Designing a small helical binder for ApaG

A tyrosine on a strand of the bacterial protein ApaG marks this site, where the first helix and the tail of a 63-residue minibinder meet. The binder's second helix lies along neighbouring strands and loops. All structures and binding outcomes here come from computation, not measurement.

Target sequence: MKKTDKIKVKAVTSYIAAQSDPAHHKFVWSYDITITNEGSEIVQLLHRYWRITDMTGKVEEVHGAGVVGLQPLIKPGREFTYTSYCQLTTPQGTMEGHYEIQNLEEEHFSVAIPKFILSAPSSITKTFRSRLH

Starting binder: MSPSWLYDFILERLEEQLEEKLRSFREEGDDPEELEQFVKYFAYQYKRVRYAKENGLSLKFLV

Backbone model:
């Protein structure tokens, strides 16, 4: 079993209606990421990559050190959770990417962030689609 | 440019997370090292959000 198979990534998203403005093509979500270390060694999150795709197919990419200003250490059997936010100009899209991690021997591994969907309520999406006509 | 209300919302949510983490530590005796890491997360993220708010940066800055 590969070392990266022991690091689990889960995402939970929420549409933030009060902070969105569909009339001006502003759609905001929070996303909560949980990174769980099911392995036997301490790991450190070094870098993140995001590929963000809106419903028109437009892609934006983000590269950066760590997450939320940190390069957290995650002990075996423990997890690190953080919240951040994403704005799109469409009521639907996706996020996916990976983290680069290392162990204490400075071996580097890439851990996938499985693709997840950003979706506004269907009434908002239906209104948006009707205005494209 | 994101409106300042979004950043105020984010700062308020961060403060709520800190209060919950401190309560959990006092009541359940969580690992002190994990509390320290959470406090560091809070301090860094709070500064980043305030910086974005004060400089009118887009939300992409936080992704």
């Amino acid at each position: 079993m590969k070392k990266t198979d022991k690091i689990k990534v889960k995402a939970v998203t929420s549409y933030i209606a009060a902070q969105s403005d569909p009339a001006h093509h502003k759609f905001v979500w929070s996303y909560d990421i949980t990174i769980t270390n099911e392995g036997s060694e301490i790991v450190q999150l070094l870098h993140r990559y995001w590929r963000i795709t809106d419903m028109t197919g437009k892609v934006e990419e983000v590269h950066g050190a760590g997450v939320v200003g940190l390069q957290p250490l995650i002990k075996p059997g423990r997890e690190f959770t953080y919240t951040s936010y994403c704005q799109l100009t469409t009521p639907q899209g996706t996020m996916e990417g990976h983290y680069e991690i290392q162990n204490l021997e400075e071996e580097h591994f890439s851990v996938a962030i499985p693709k997840f969907i950003l979706s506004a309520p269907s009434s908002i999406t239906k209104t948006f689609r009707s205005r494209l006509h | 440019m994101s409106p300042s209300w979004l950043y105020d919302f984010i700062l308020e949510r961060l403060e709520e997370q800190l209060e919950e983490k401190l309560r959990s530590f006092r009541e359940e005796g969580d690992d002190p090292e994990e509390l320290e890491q959470f406090v560091k997360y809070f301090a860094y993220q709070y500064k980043r959000v305030r910086y974005a708010k004060e400089n009118g940066l887009s939300l992409k800055f936080l992704v």

That tyrosine is the target's Y85. Each step mutates the best binder so far, the incumbent. Mutated residues always belong to the binder, and the partners they contact belong to the target.

The first step is W5→Q + Q17→N + E34→D + Q45→V. W5 grazes Q19, Q17 hydrogen-bonds to T83, E34 forms a salt bridge with R78, and Q45 rests on V68 while bonding to the T83 backbone. The variant is predicted to perform far worse than the incumbent, with no reliable placement on the target. Shorter side chains may fail to reach their polar partners, though no single mutation can be blamed.

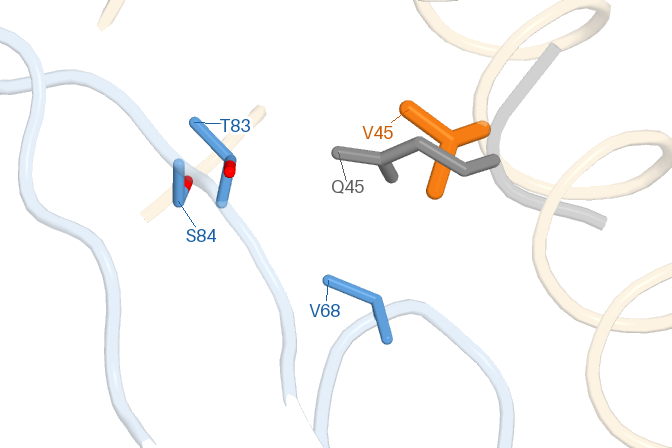
Q45→V near the target's V68, T83 and S84, with the old side chain gray, the new one orange and target residues blue. In every panel, a dashed line is a polar contact in that particular model; the text goes by what most predictions agree on, which may be fewer bonds.

Next comes L59→Q + K60→P, in the tail. L59 lies against Y85, C86 and Q87, and K60 against V62. The model suggests that the pair greatly hinders recognition, leaving no trustworthy pose. Glutamine gives up a hydrophobic contact and proline restricts the backbone; either could unseat the tail.

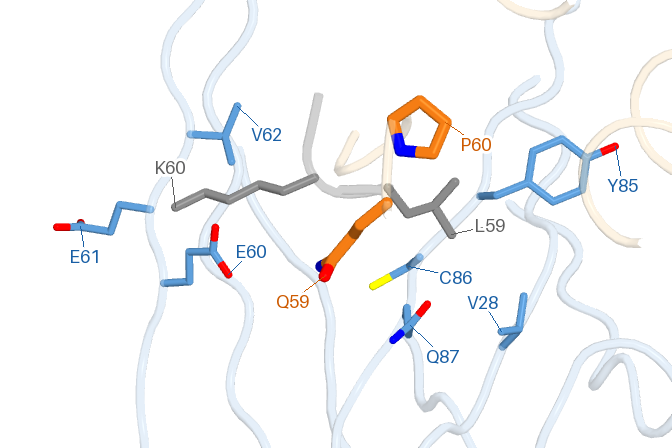
L59→Q + K60→P near the target's V62, Y85, C86 and Q87.

The third step is M1→Q + F38→Y + Y41→F + V63→Q. M1 and F38 have no steady partners. Y41 touches V68, L70, F80 and Y82 and bonds to the T83 backbone; V63 touches W50 and V62, its backbone bonding to the target's Y31 and R48. The predicted hold tightens, and this becomes the incumbent. Y38 now lies on F80 and bonds to the T81 backbone, while F41 keeps L70, F80 and Y82. Q63 gives up Y31 and W50 but bonds to the Y85 backbone, and Q1 grazes K26. The new bonds to strand backbone plausibly help, but the credit is shared.

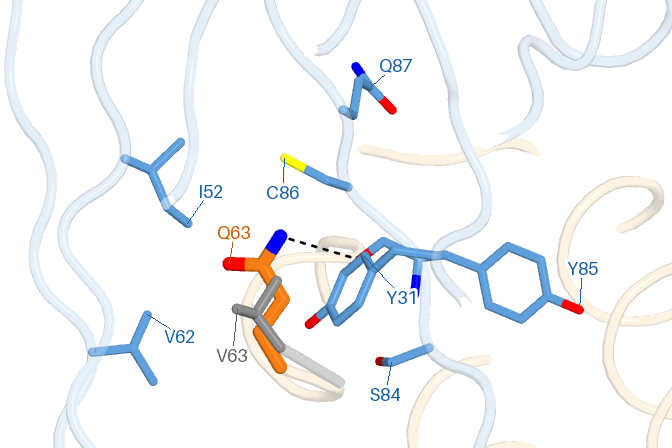
V63→Q near the target's Y31, V62 and Y85.

In S2→N + R48→K, the serine being replaced hydrogen-bonds to Q87 and the arginine brushes V68. Predicted complex formation is about the same, so the incumbent stays. N2 only skims K26 and Q87, while K48 rests on V68, near the like charge of the target's R48. Binder Y38 loses its contacts as Q45 and K60 find others, so the changes may offset each other.

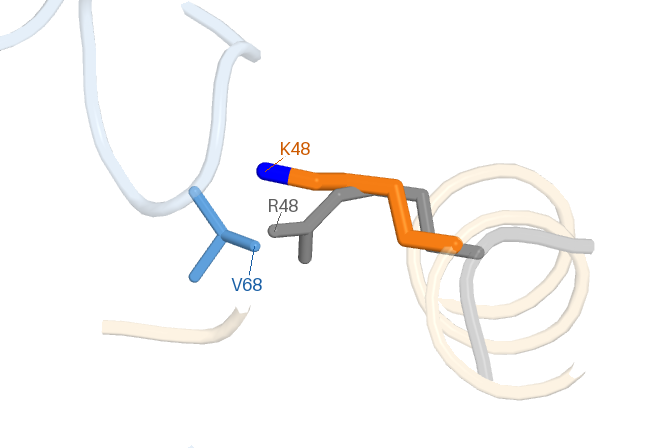
R48→K beside the target's V68.

With W5→V + L59→N, the old tryptophan grazes A18 and Q19 and the leucine covers Y85, C86 and Q87. All told, the variant is expected to bind more weakly. V5 still skims Q19, but N59 retains only Q87, adding a hydrogen bond to it, and binder S2 and Y38 lose contacts. A polar bond seems a poor exchange for leucine's broader packing.

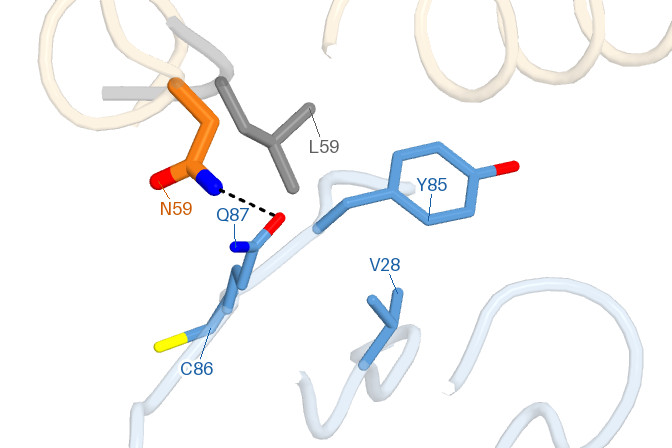
L59→N near the target's Y85, C86 and Q87.

Step six, Y38→I + L62→A, alters the tyrosine that meets F80 and T81 and a leucine whose backbone bonds to S84. The computed performance falls far below the incumbent's, and no dependable pose emerges. Isoleucine has neither ring nor hydroxyl. Alanine could still make the backbone bond, so any harm there is presumably indirect.

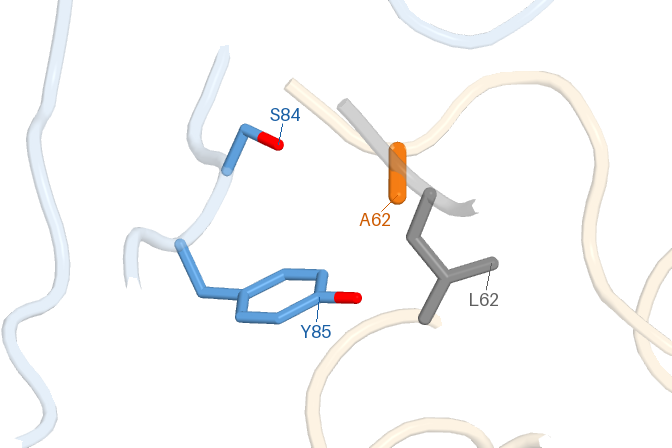
L62→A near the target's S84 and Y85.

Then comes Q17→K + K60→S. Q17 bonds to T83, and K60 lightly touches E60. The model suggests that these hinder recognition. K17 leans on T83 without the hydrogen bond, S60 bonds to E60, and binder Y38 loses its contacts. Gains by binder Y44, R48 and Q63 apparently do not compensate.

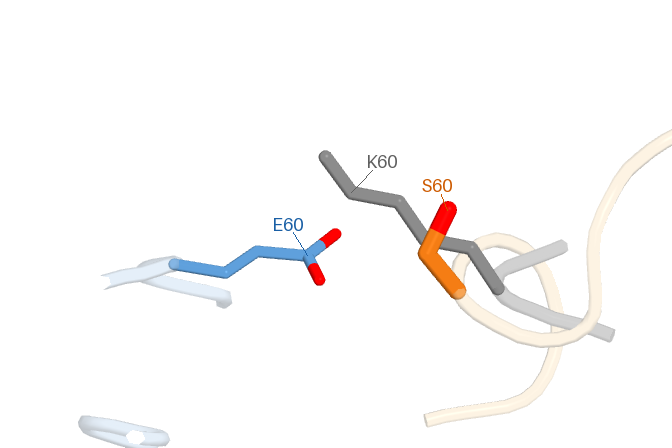
K60→S beside the target's E60.

The eighth step is W5→L + R13→I + R48→I + L62→R. The first three make only glancing contact, with A18 and Q19, Y85, and V68 respectively; L62 has its backbone bond to S84. The modelled hold loosens greatly. L5 and I13 remain marginal, and I48 has no steady partner. R62 forms a salt bridge with E60, but the S84 bond disappears and binder L59 leaves Y85, suggesting a tail pulled out of place.

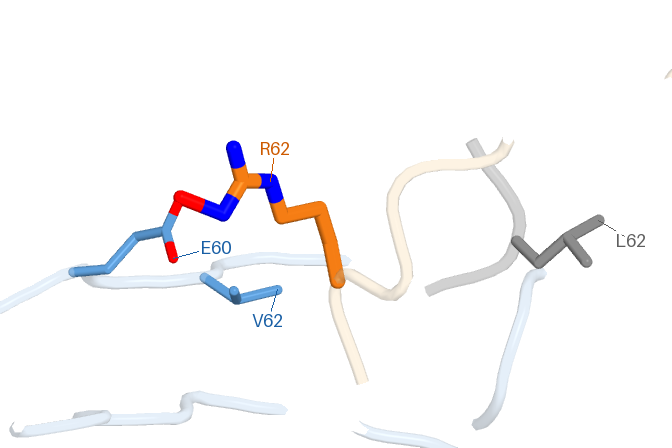
L62→R near the target's E60 and V62, with the old binder laid onto the new pose.

E34→Q + Y38→F removes the charge that pairs with R78 and the hydroxyl of the tyrosine meeting F80 and T81. The prediction is a large loss in complex formation. Q34 still touches R78, without a salt bridge, and F38 has no steady contact. The hydroxyl may be what holds that ring against the strand, though the lost charge could matter as much.

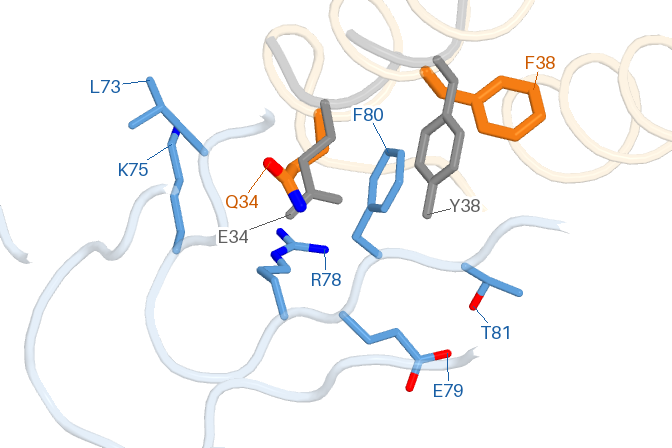
E34→Q + Y38→F near the target's R78, F80 and T81.

Step ten is F9→G + E33→L + F41→Y + K60→Y. F9 covers I16, Q19 and Y85, E33 pairs with K75, F41 sits on L70, F80 and Y82, and K60 grazes E60. Overall, predicted binding is weaker. The pose shifts: G9 has no partner, L33 meets L73 and K75, Y41 touches V68 and Y82 and bonds to the T83 backbone, and Y60 reaches C86 and Q87. Binder I10 and Q17 also let go, so losing the F9 ring may have dislodged the first helix.

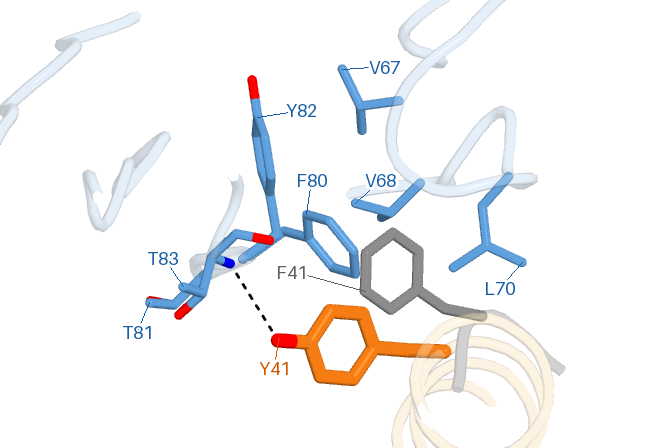
F41→Y near the target's V68, L70, F80, Y82 and T83.

F41→R + R48→N replaces the ring on L70, F80 and Y82, along with the arginine brushing V68. This form is predicted to perform far worse than the incumbent and cannot be placed with confidence. A charge forced into that hydrophobic patch is the likely problem, though N48 may contribute.

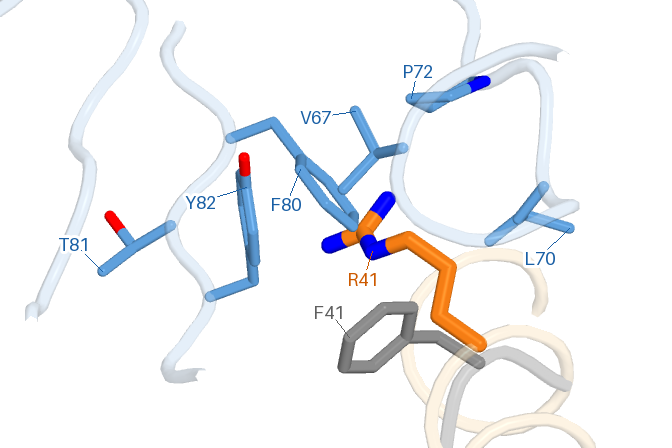
F41→R near the target's L70, F80 and Y82, with the variant laid onto the earlier design's pose.

The twelfth step is Q45→M + V49→A. Q45 rests on V68 and now bonds to its backbone; V49 has no steady partner. The model suggests enhanced recognition, and both mutations are carried forward. M45 keeps the packing on V68, while A49 stays clear of the target. Binder R48 settles on V68, K60 on V62, and the Q63 backbone bonds to W50. Methionine's long nonpolar chain may suit V68, whereas the shorter valine appeared in a failed variant, but alanine's share is unknown.

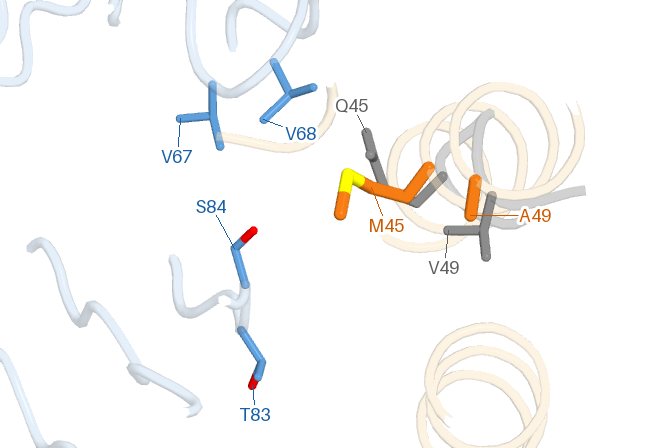
Q45→M + V49→A near the target's V67, V68, T83 and S84.

Next, Y38→F + K40→P changes the tyrosine at F80 and T81 and a lysine skimming L70. The predicted hold loosens sharply. F38 again lacks steady contact, and P40 still only skims L70. Binder E34 loses its R78 salt bridge, Q37 leaves P72, and D31 switches from K75 to R78. Proline probably distorts the helix, compounding the loss of the hydroxyl.

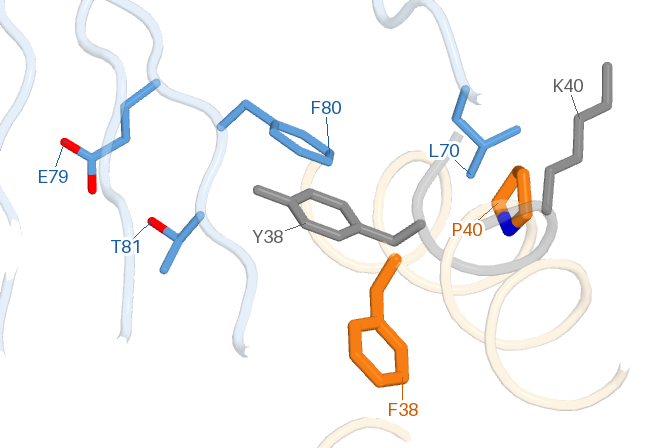
Y38→F + K40→P near the target's L70, F80 and T81.

P3→L + F42→Y changes two residues with no steady target contact in the incumbent. The computed result is a gain in complex formation, making this the new incumbent. L3 just reaches K26, and Y42 still has no partner. The contacts do not explain the improvement.

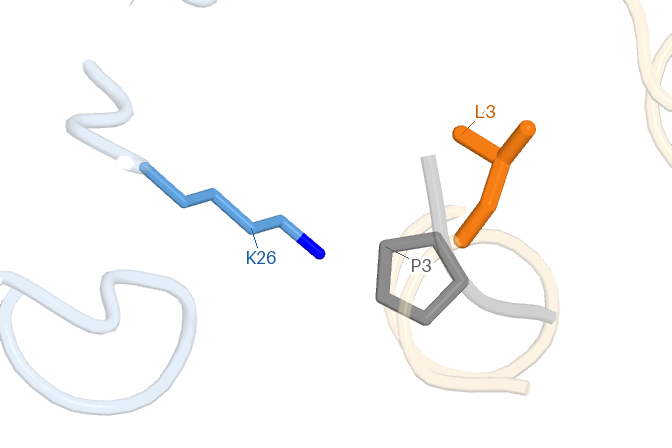
P3→L beside the target's K26.

Step fifteen is F9→Y + D31→H + E34→Q + Y38→F. F9 covers I16, Q19 and Y85, the acids pair with K75 and R78 respectively, and Y38 meets F80 and T81. Taken together, these are expected to weaken binding. Y9 keeps the same partners, H31 bonds to R78, Q34 bonds to the E79 backbone, and F38 merely grazes T81. Binder D30 also loses its salt bridge to R78. Hydrogen bonds seem not to make up for the missing charge pairs and tyrosine contacts.

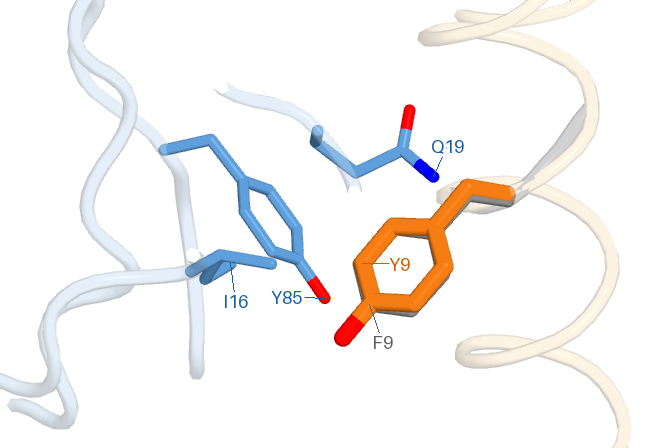
F9→Y near the target's I16, Q19 and Y85.

In F25→Y + K40→Q, neither original residue has a steady partner. The variant is predicted to perform on a par with the incumbent, which stays. Y25 brushes R78 and Q40 brushes L70, while binder D30 loses its R78 salt bridge. Both positions appear peripheral, and that bridge may be dispensable.

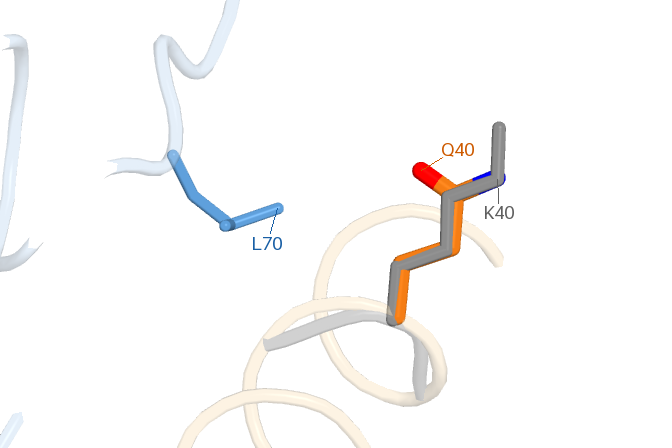
K40→Q beside the target's L70.

The best design is therefore the one from step fourteen, carrying M1→Q + P3→L + F38→Y + Y41→F + F42→Y + Q45→M + V49→A + V63→Q. Its modelled interface is confident, and it is predicted to bind far better than the start.

Final binder: QSLSWLYDFILERLEEQLEEKLRSFREEGDDPEELEQYVKFYAYMYKRARYAKENGLSLKFLQ

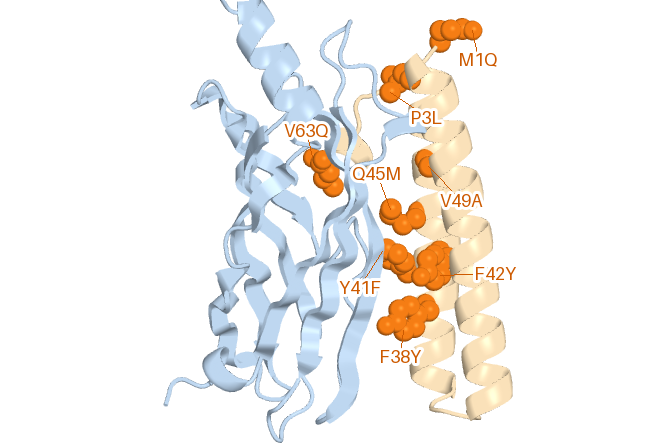
The final complex, with the target pale blue, the binder pale orange and side chains that differ from the start as orange spheres.

Since mutations always came in groups, preferences at single positions remain inferences. The predictions favor hydrophobic cover around the target's Y85, from an aromatic ring at binder position 9, isoleucine at 10 and leucine at 59. On the second helix they favor phenylalanine at 41 against L70, F80 and Y82, and methionine at 45 against V68.

They also favor hydrogen bonds to the target's strands: glutamine at 17 to T83, tyrosine at 38 to the T81 backbone, and a tail in which L62 bonds to S84 and Q63 to R48, W50 and Y85. Acidic side chains at binder positions 31, 33 and 34 complement the target's K75 and R78.

The predictions argue against a charge at 41, polar replacements at 59, glycine at 9, proline at 40 or 60, and alanine or arginine at 62. They likewise discourage removing the hydroxyl at 38 or neutralizing the acid at 34. A new polar contact appears to be worth little when it costs the packing and backbone bonds that keep the binder seated.